Reshaping a minibinder for a helix-hairpin-helix domain

The surface covered by this binder was a glycine-containing loop between two helices, with a hydrophobic patch on one side and several positively charged side chains nearby. It belonged to a helix-hairpin-helix domain-containing protein from Paraglaciecola. Every structure and outcome here came from computation, and no affinity was measured.

Target sequence: MMNKYTVAFLFSLSSLLFLPSFLHAAPVKNEASQVKTVKVNINTAHLEELILLPGIGAKKAQSIIEYRTKNGKFKSLNELTEVKGIGSKMLQKLEGRIKLN

Starting binder, 85 residues: SELERRASRFIRRVKREHLEVFLLMRRGGRRRARRRMRRLRRRNRREYRRIMRRNGGYEDLPEDIRMDLDAIYYGDDGYDGILDD

Here is the predicted structure of the unmutated complex.
Amino acid sequence: MMNKYTVAFLFSLSSLLFLPSFLHAAPVKNEASQVKTVKVNINTAHLEELILLPGIGAKKAQSIIEYRTKNGKFKSLNELTEVKGIGSKMLQKLEGRIKLN
Amino acid sequence: SELERRASRFIRRVKREHLEVFLLMRRGGRRRARRRMRRLRRRNRREYRRIMRRNGGYEDLPEDIRMDLDAIYYGDDGYDGILDD
Repeated sequence: MMNKYTVAFLFSLSSLLFLPSFLHAAPVKNEASQVKTVKVNINTAHLEELILLPGIGAKKAQSIIEYRTKNGKFKSLNELTEVKGIGSKMLQKLEGRIKLN
Repeated sequence: SELERRASRFIRRVKREHLEVFLLMRRGGRRRARRRMRRLRRRNRREYRRIMRRNGGYEDLPEDIRMDLDAIYYGDDGYDGILDD
């Protein structure tokens, strides 16, 4: 399960934001084989992260941000269905890809 | 699989391009954004066809990848909301 390319992918996507901490604390060695299982935090993620979710393009990603701005942080994954354009069928496909914290 | 990896990379690139155009539209560049999106859609549909030319394996792709590929190829105007009238 360990995959060196997964570490390289994550590095290129977020490297600018975390370089100082990541390099000092954990110099690229990651035990938990990060085989593209990094979940997106729907309470903190920016547009660039949200669009990486399956079925989520720029419009739906913006709707997620607008919802949490108006109503506060999501308290459950099921609350995502309150966002326009996201129904229970889409939530079902997202459940392996998202987290709250 | 090699097809899954190539499709995933293609999808990520397309989504980032679409986000950039979406942000241009929100800054008031609606006509320019729509023209750019139409051009991108044509180019990306051509690349979709190139990637999928040897179509063995589409049915074996994860459903989330197939969903994004279909949106790219068929130009679902509601997918990103940029070409909605």

In the starting model, the binder's first helix lay across target L47, E48, I51 and L52 and reached A58, K59 and Q62. Its third helix met target P54, G55, K93 and R97, and its fourth lay beside target G57 and A58. A script chose the substitutions, all in the binder. Each mutant was built on the best design so far, the current lead, and compared with it.

1. The first mutant combined R26L, D64K and D68Y. Binder R26 had hydrogen-bonded to target Q62, D64 had rested on target P54 and formed a salt bridge with R97, and D68 had hydrogen-bonded to the target's G55 backbone. The mutant underperformed badly in silico, with no reliable binding pose. A lysine facing R97 or a bulky ring against the loop could each have been responsible.

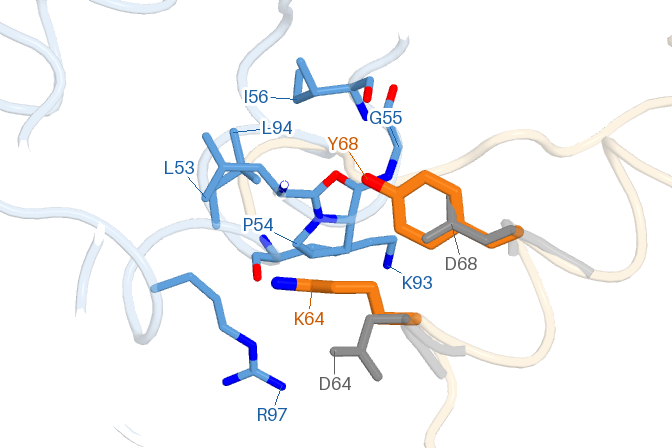
D64K and D68Y near target P54, G55 and R97, with old side chains in gray, new ones in orange and target residues in blue. The close-ups each come from a single predicted structure, whose polar contacts are dashed; the description keeps to bonds found in a majority of the models.

2. Next came K15F and L23F. Binder K15 had lain against target I51 and hydrogen-bonded to the backbone of I51, L53 and I56, while L23 only grazed target L47. Binding was predicted to be far weaker, and the model could not place the binder with confidence. Phenylalanine cannot donate hydrogen bonds to backbone carbonyls as lysine does, which made K15F the likelier cause.

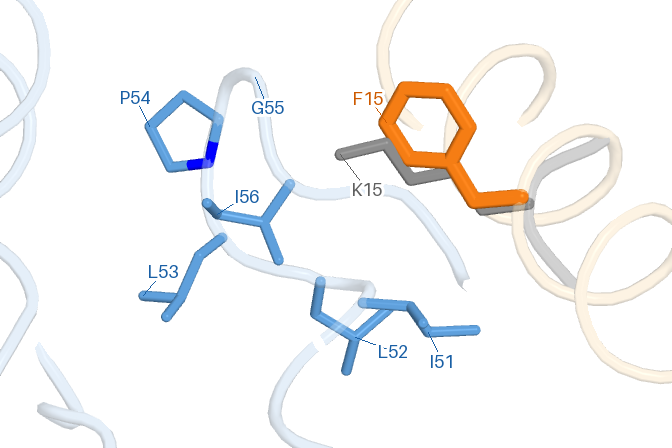
K15F beside target I51, L53 and I56.

3. L23E altered the binder's glancing contact with target L47, and D68F replaced the aspartate bonded to target G55. The pair was expected to hurt severely. No dependable pose emerged, perhaps because the backbone hydrogen bond was impossible, or because a charge now sat near a hydrophobic residue.

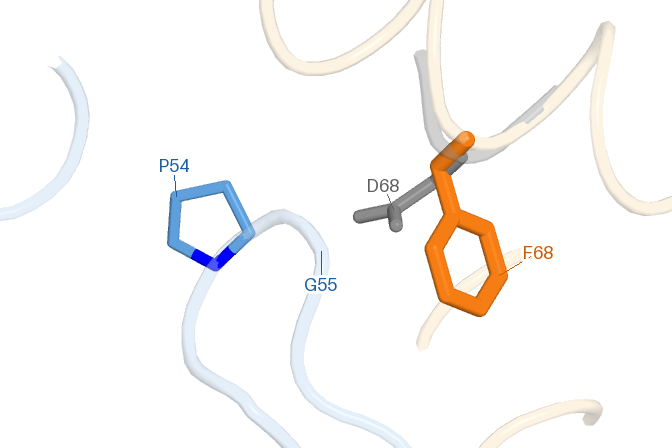
D68F next to target P54 and G55.

4. D68A shortened the binder's partner for target G55, and G78A added a methyl group where the binder had brushed target K60. This mutant plainly underperformed in silico. Neither alanine kept a steady contact, the pose shifted, and binder E63 lost its packing and salt bridge with target K93. Since alanine is small, the result suggested that position 68 needed more than an absence of bulk, although G78A may have contributed.

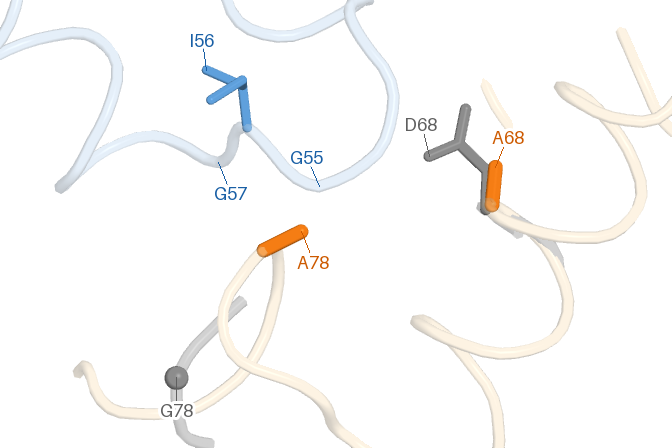
D68A and G78A with target G55, I56 and G57.

5. R26L, which removed the binder's hydrogen bond to target Q62, was paired with Y58F, at a binder loop position with no stable target contact. The mutant was predicted to bind more tightly and became the current lead. Neither new side chain held on to the target, but binder Y79 gained packing against target I56. The Q62 bond was evidently dispensable, so R26L was an unlikely cause of the first mutant's result.

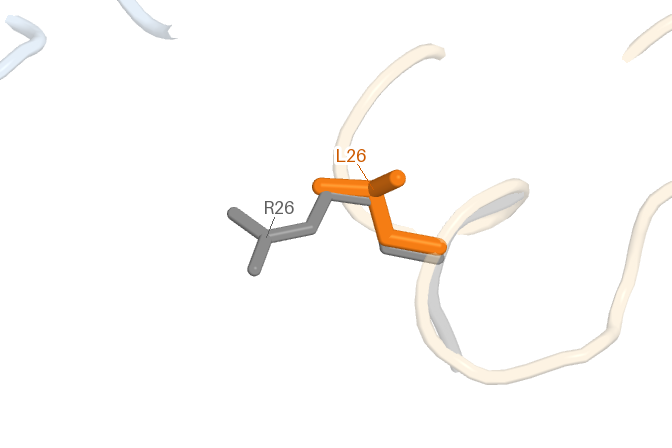
R26L, with no target residue close enough to be drawn.

6. L19Y and E63H changed two separate parts of the interface. Binder L19 had nestled against target L47, E48 and I51, and E63 had packed and paired with target K93. The mutant performed far worse in silico and had no trustworthy pose. Tyrosine may have been too large and polar for the leucine's place, while histidine gave up the negative charge.

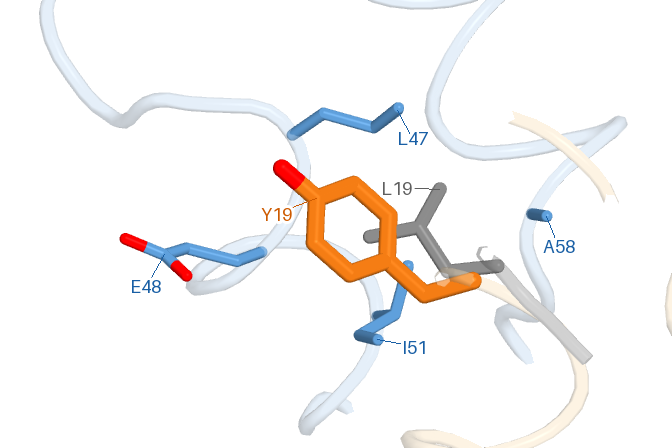
L19Y among target L47, E48, I51 and A58.

7. This mutant carried R27S, D64E and G81E. Binder R27 had made no lasting contact, D64 had engaged target P54 and R97, and G81 had just reached target K59. Predicted binding fell sharply, leaving no credible pose. D64E preserved the charge, and the lead's contacts did not reveal which substitution was responsible.

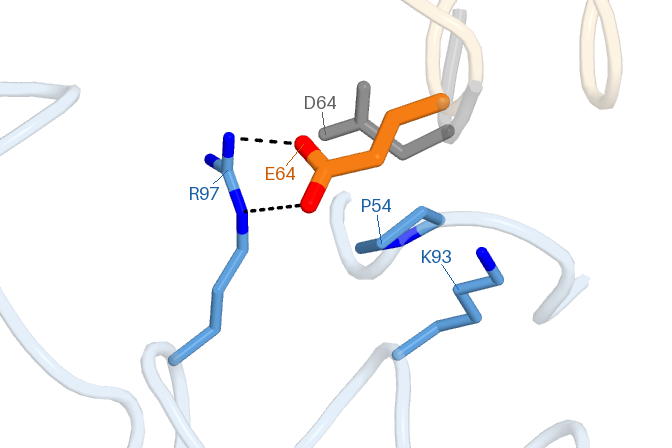
D64E near target P54, K93 and R97.

8. S8E changed a binder residue with no steady target partner, and D68I replaced one that, in the current lead, both rested on target P54 and bonded to G55. Together they were expected to hurt greatly. The binder could not be placed reliably, most plausibly because isoleucine offered the loop's backbone no hydrogen-bonding partner.

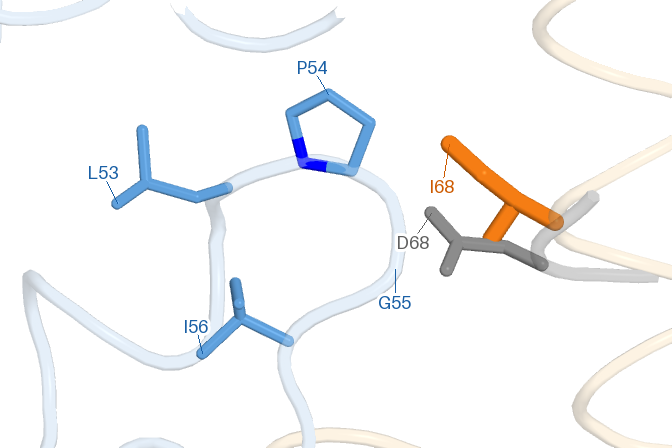
D68I against the target loop from L53 to I56.

9. E63Q and D68H exchanged two binder acids for other polar residues. E63 had paired with target K93, and D68 had contacted target P54 and G55. The mutant was predicted to bind much more weakly, and its pose was uncertain. Histidine can form hydrogen bonds, so polarity alone might not have been enough at position 68, though the loss of the charge facing K93 confounded that reading.

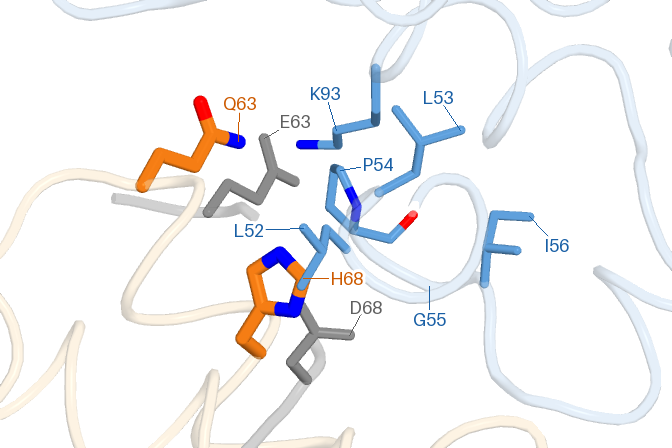
D68H and E63Q with target P54, G55 and K93.

10. E20R and M52L fell in the binder's first and second helices, at positions with no consistent target contact. This mutant outperformed the current lead in silico and took its place. The new residues made no steady contacts either, so the interface did not explain the gain.

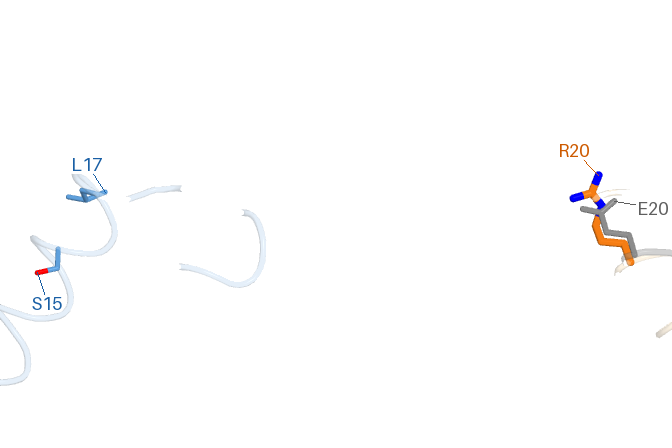
E20R with target S15 and L17.

11. E63A was combined with Y79F. Binder E63 had formed the salt bridge to target K93, while Y79 had lain on target I56 and G57 and made a backbone-to-backbone hydrogen bond with A58. Predicted binding was about unchanged, and the lead stayed. A63 had no steady partner, and F79 kept only target G57. Binder M67 lost target G55, but D80 gained packing on target G57 and K59 and a bond to the K59 backbone. The K93 salt bridge thus seemed optional, though these gains may have offset its loss.

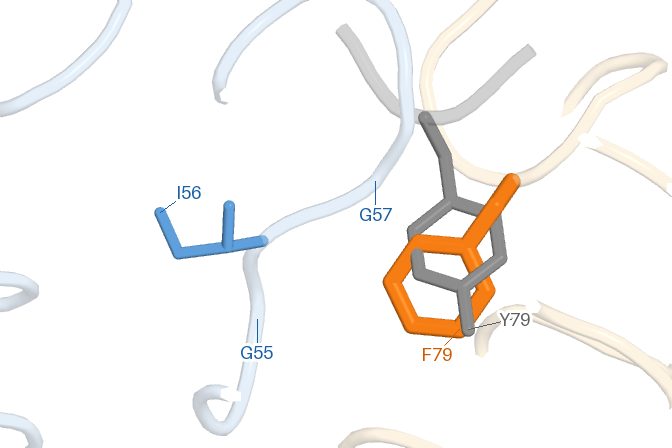
Y79F beside target G55, I56 and G57.

12. D68Y returned, this time with G78D. Binder D68 had bonded to the target's G55 backbone, and G78 had skimmed target G57, K59 and K60. The mutant underperformed by a wide margin in silico and yielded no convincing pose. An acid near lysines looked reasonable, so suspicion again fell on the loss of D68, although G78 might also have needed to stay small.

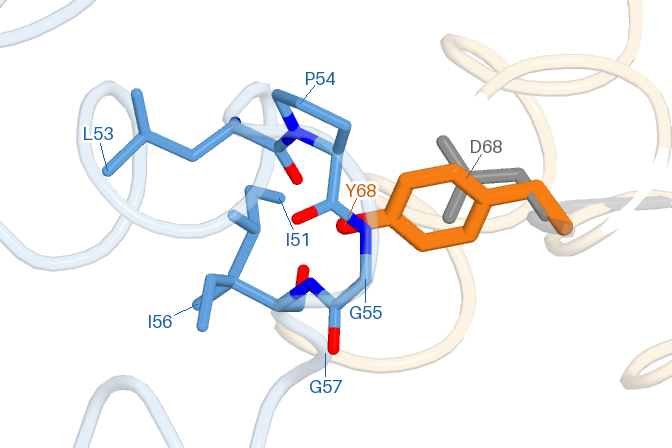
D68Y at the target loop around P54, G55 and I56.

13. M67Y replaced a binder methionine that spanned target P54, G55 and K93, and G81D replaced a glycine at the fringe of target K59. Binding was predicted to be plainly weaker. Y67 touched target G55 and M90 but no longer P54 or K93, and binder Y79 lost target G57. D81 packed against target K59 and formed a salt bridge with it, but that apparently could not make up for a rigid ring fitting less well than methionine.

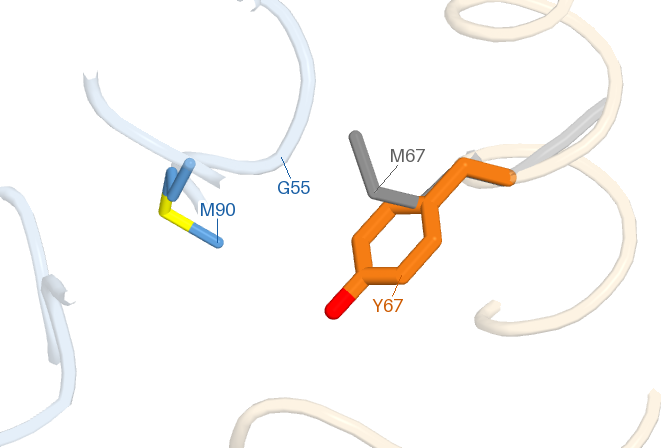
M67Y with target G55 and M90.

14. L19F and E63V came next, at the binder leucine seated on target L47, E48 and I51 and the glutamate paired with target K93. They were expected to hurt a great deal, and no pose was dependable. Because alanine had been tolerated at position 63, the ring at position 19 was the stronger suspect, though valine also suits a helix less well than alanine does.

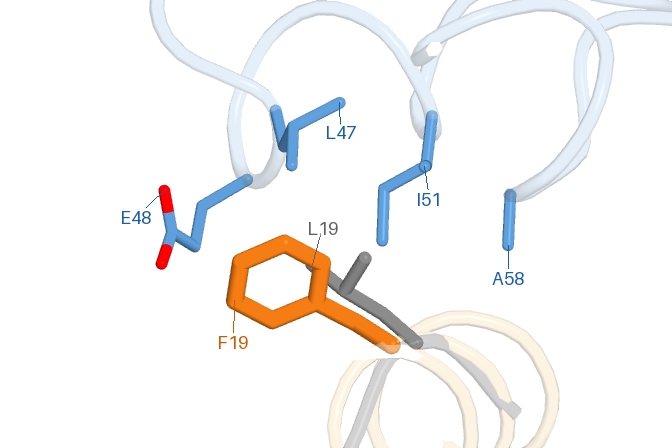
L19F among target L47, E48, I51 and A58.

15. K15R and L19I were both chemically conservative. Binder K15 had bonded to the backbone of target I51, L53 and I56, and L19 had covered target L47, E48 and I51. The mutant fared far worse in silico, without a reliable pose. Shape probably mattered at one or both sites, since arginine has a broad, flat tip in place of a compact amine, and isoleucine branches closer to the backbone than leucine.

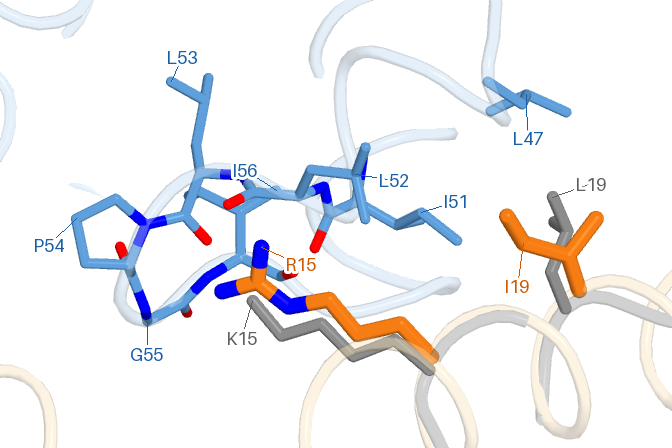
K15R and L19I near target L47, I51, L53 and I56.

16. This mutant brought together A71S, Y74F and Y79D. Binder A71 and Y74 had lacked steady contacts, whereas Y79 had packed on target I56 and G57 and bonded through its backbone to A58. Tighter binding was predicted, and all three substitutions entered the current lead. S71 and F74 stayed free of the target, and D79 only brushed target K59. Binder D80 gained packing on target A58 and a bond to the K59 backbone, while M67 lost target G55. Extra negative charge near the target's lysines may have helped, but no substitution could be credited alone.

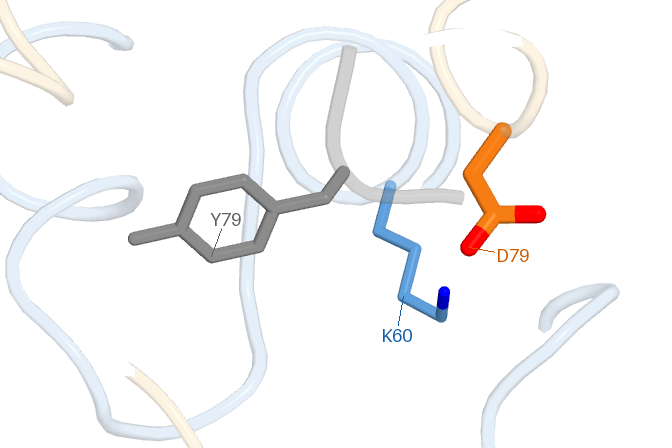
Y79D near target K60.

17. E2W changed a binder position with no stable contact, and M67L changed the methionine lying on target P54 and K93. The mutant clearly underperformed in silico. W2 found no partner, and L67 touched target G55 and K93 but not P54. The pose moved, and binder D80 lost its packing on target A58. As with tyrosine, the replacement had left P54, suggesting that methionine's long, flexible chain suited this spot.

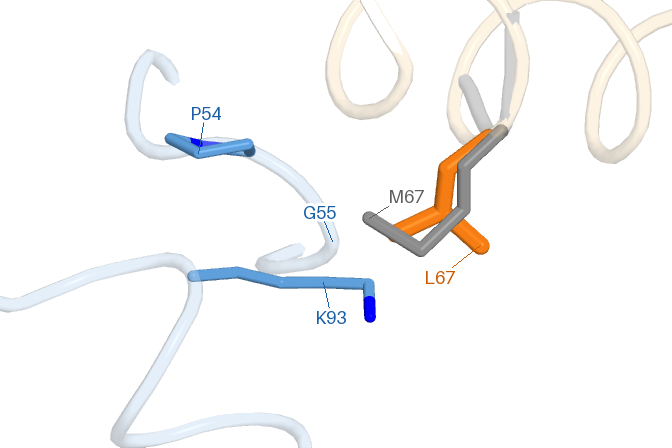
M67L with target P54, G55 and K93.

18. G81A and D84E altered the binder's fourth helix at positions that had no steady target contact in the current lead. The pair was expected to help, and both were carried forward. Neither new residue engaged the target, but binder M67 regained target G55 and D77 packed on target K59, while D80 lost its contacts with target A58 and K59. Alanine and glutamate favor helices more than glycine and aspartate do, so the effect may have come through the binder's own structure.

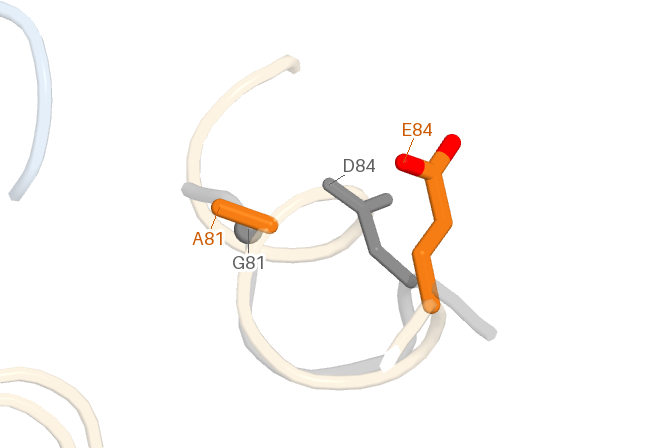
G81A and D84E, with no target residue near enough to be shown.

19. F58E, D64E and S71A were tested together. Of the original binder residues, only D64 had held the target, at P54 and R97. The mutant was roughly level with the current lead in silico and did not replace it. E64 kept both the packing and the salt bridge, while E58 and A71 made no steady contact. Either acid could apparently serve here, so the seventh mutant's result more likely reflected R27S, G81E or the different background.

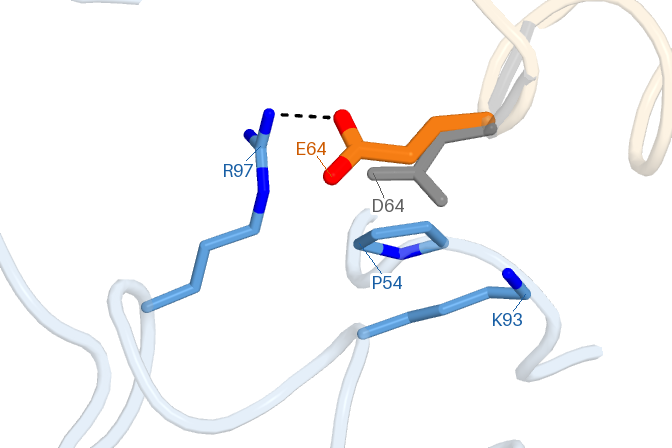
D64E with target P54, K93 and R97.

The best design overall was mutant 18, which carried E20R, R26L, M52L, Y58F, A71S, Y74F, Y79D, G81A and D84E. It was predicted to bind far more tightly than the start, with a confidently modelled interface.

Final binder: SELERRASRFIRRVKREHLRVFLLMLRGGRRRARRRMRRLRRRNRREYRRILRRNGGFEDLPEDIRMDLDSIYFGDDGDDAILED

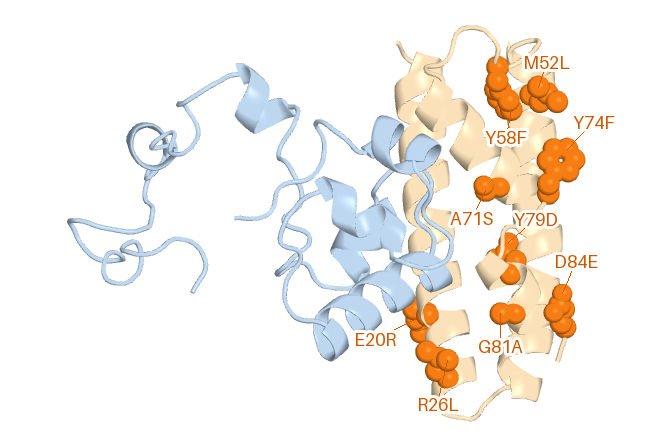
The final complex, with the target in pale blue, the binder in pale orange and side chains that differ from the start as orange spheres.

The predictions favored a binder that matched the target's loop backbone and the patch beside it closely. That meant lysine at binder position 15 for the backbone of target I51, L53 and I56, aspartate at 68 for target G55, and leucine at 19 for target L47, E48, I51 and A58. They also favored flexible methionine at 67, across target P54, G55 and K93, and an acid at 64, facing target R97. Binder R12 on target L52 and F22 on target A58, K59 and Q62 persisted but were never varied.

The edges were more forgiving. The hydrogen bond to target Q62, the salt bridge to K93 and the ring at binder position 79 could each be given up. The acidic fourth helix sat by the target's lysines, with binder D77 finally packing on K59 and pairing with K60.

The predictions argued against aromatic rings at binder positions 15, 19, 67 and 68, and against assuming that a similar residue would do there, although none of these positions was changed alone. Overall, they favored keeping that core intact and adjusting the residues around it, since every accepted substitution ended up with little or no direct target contact.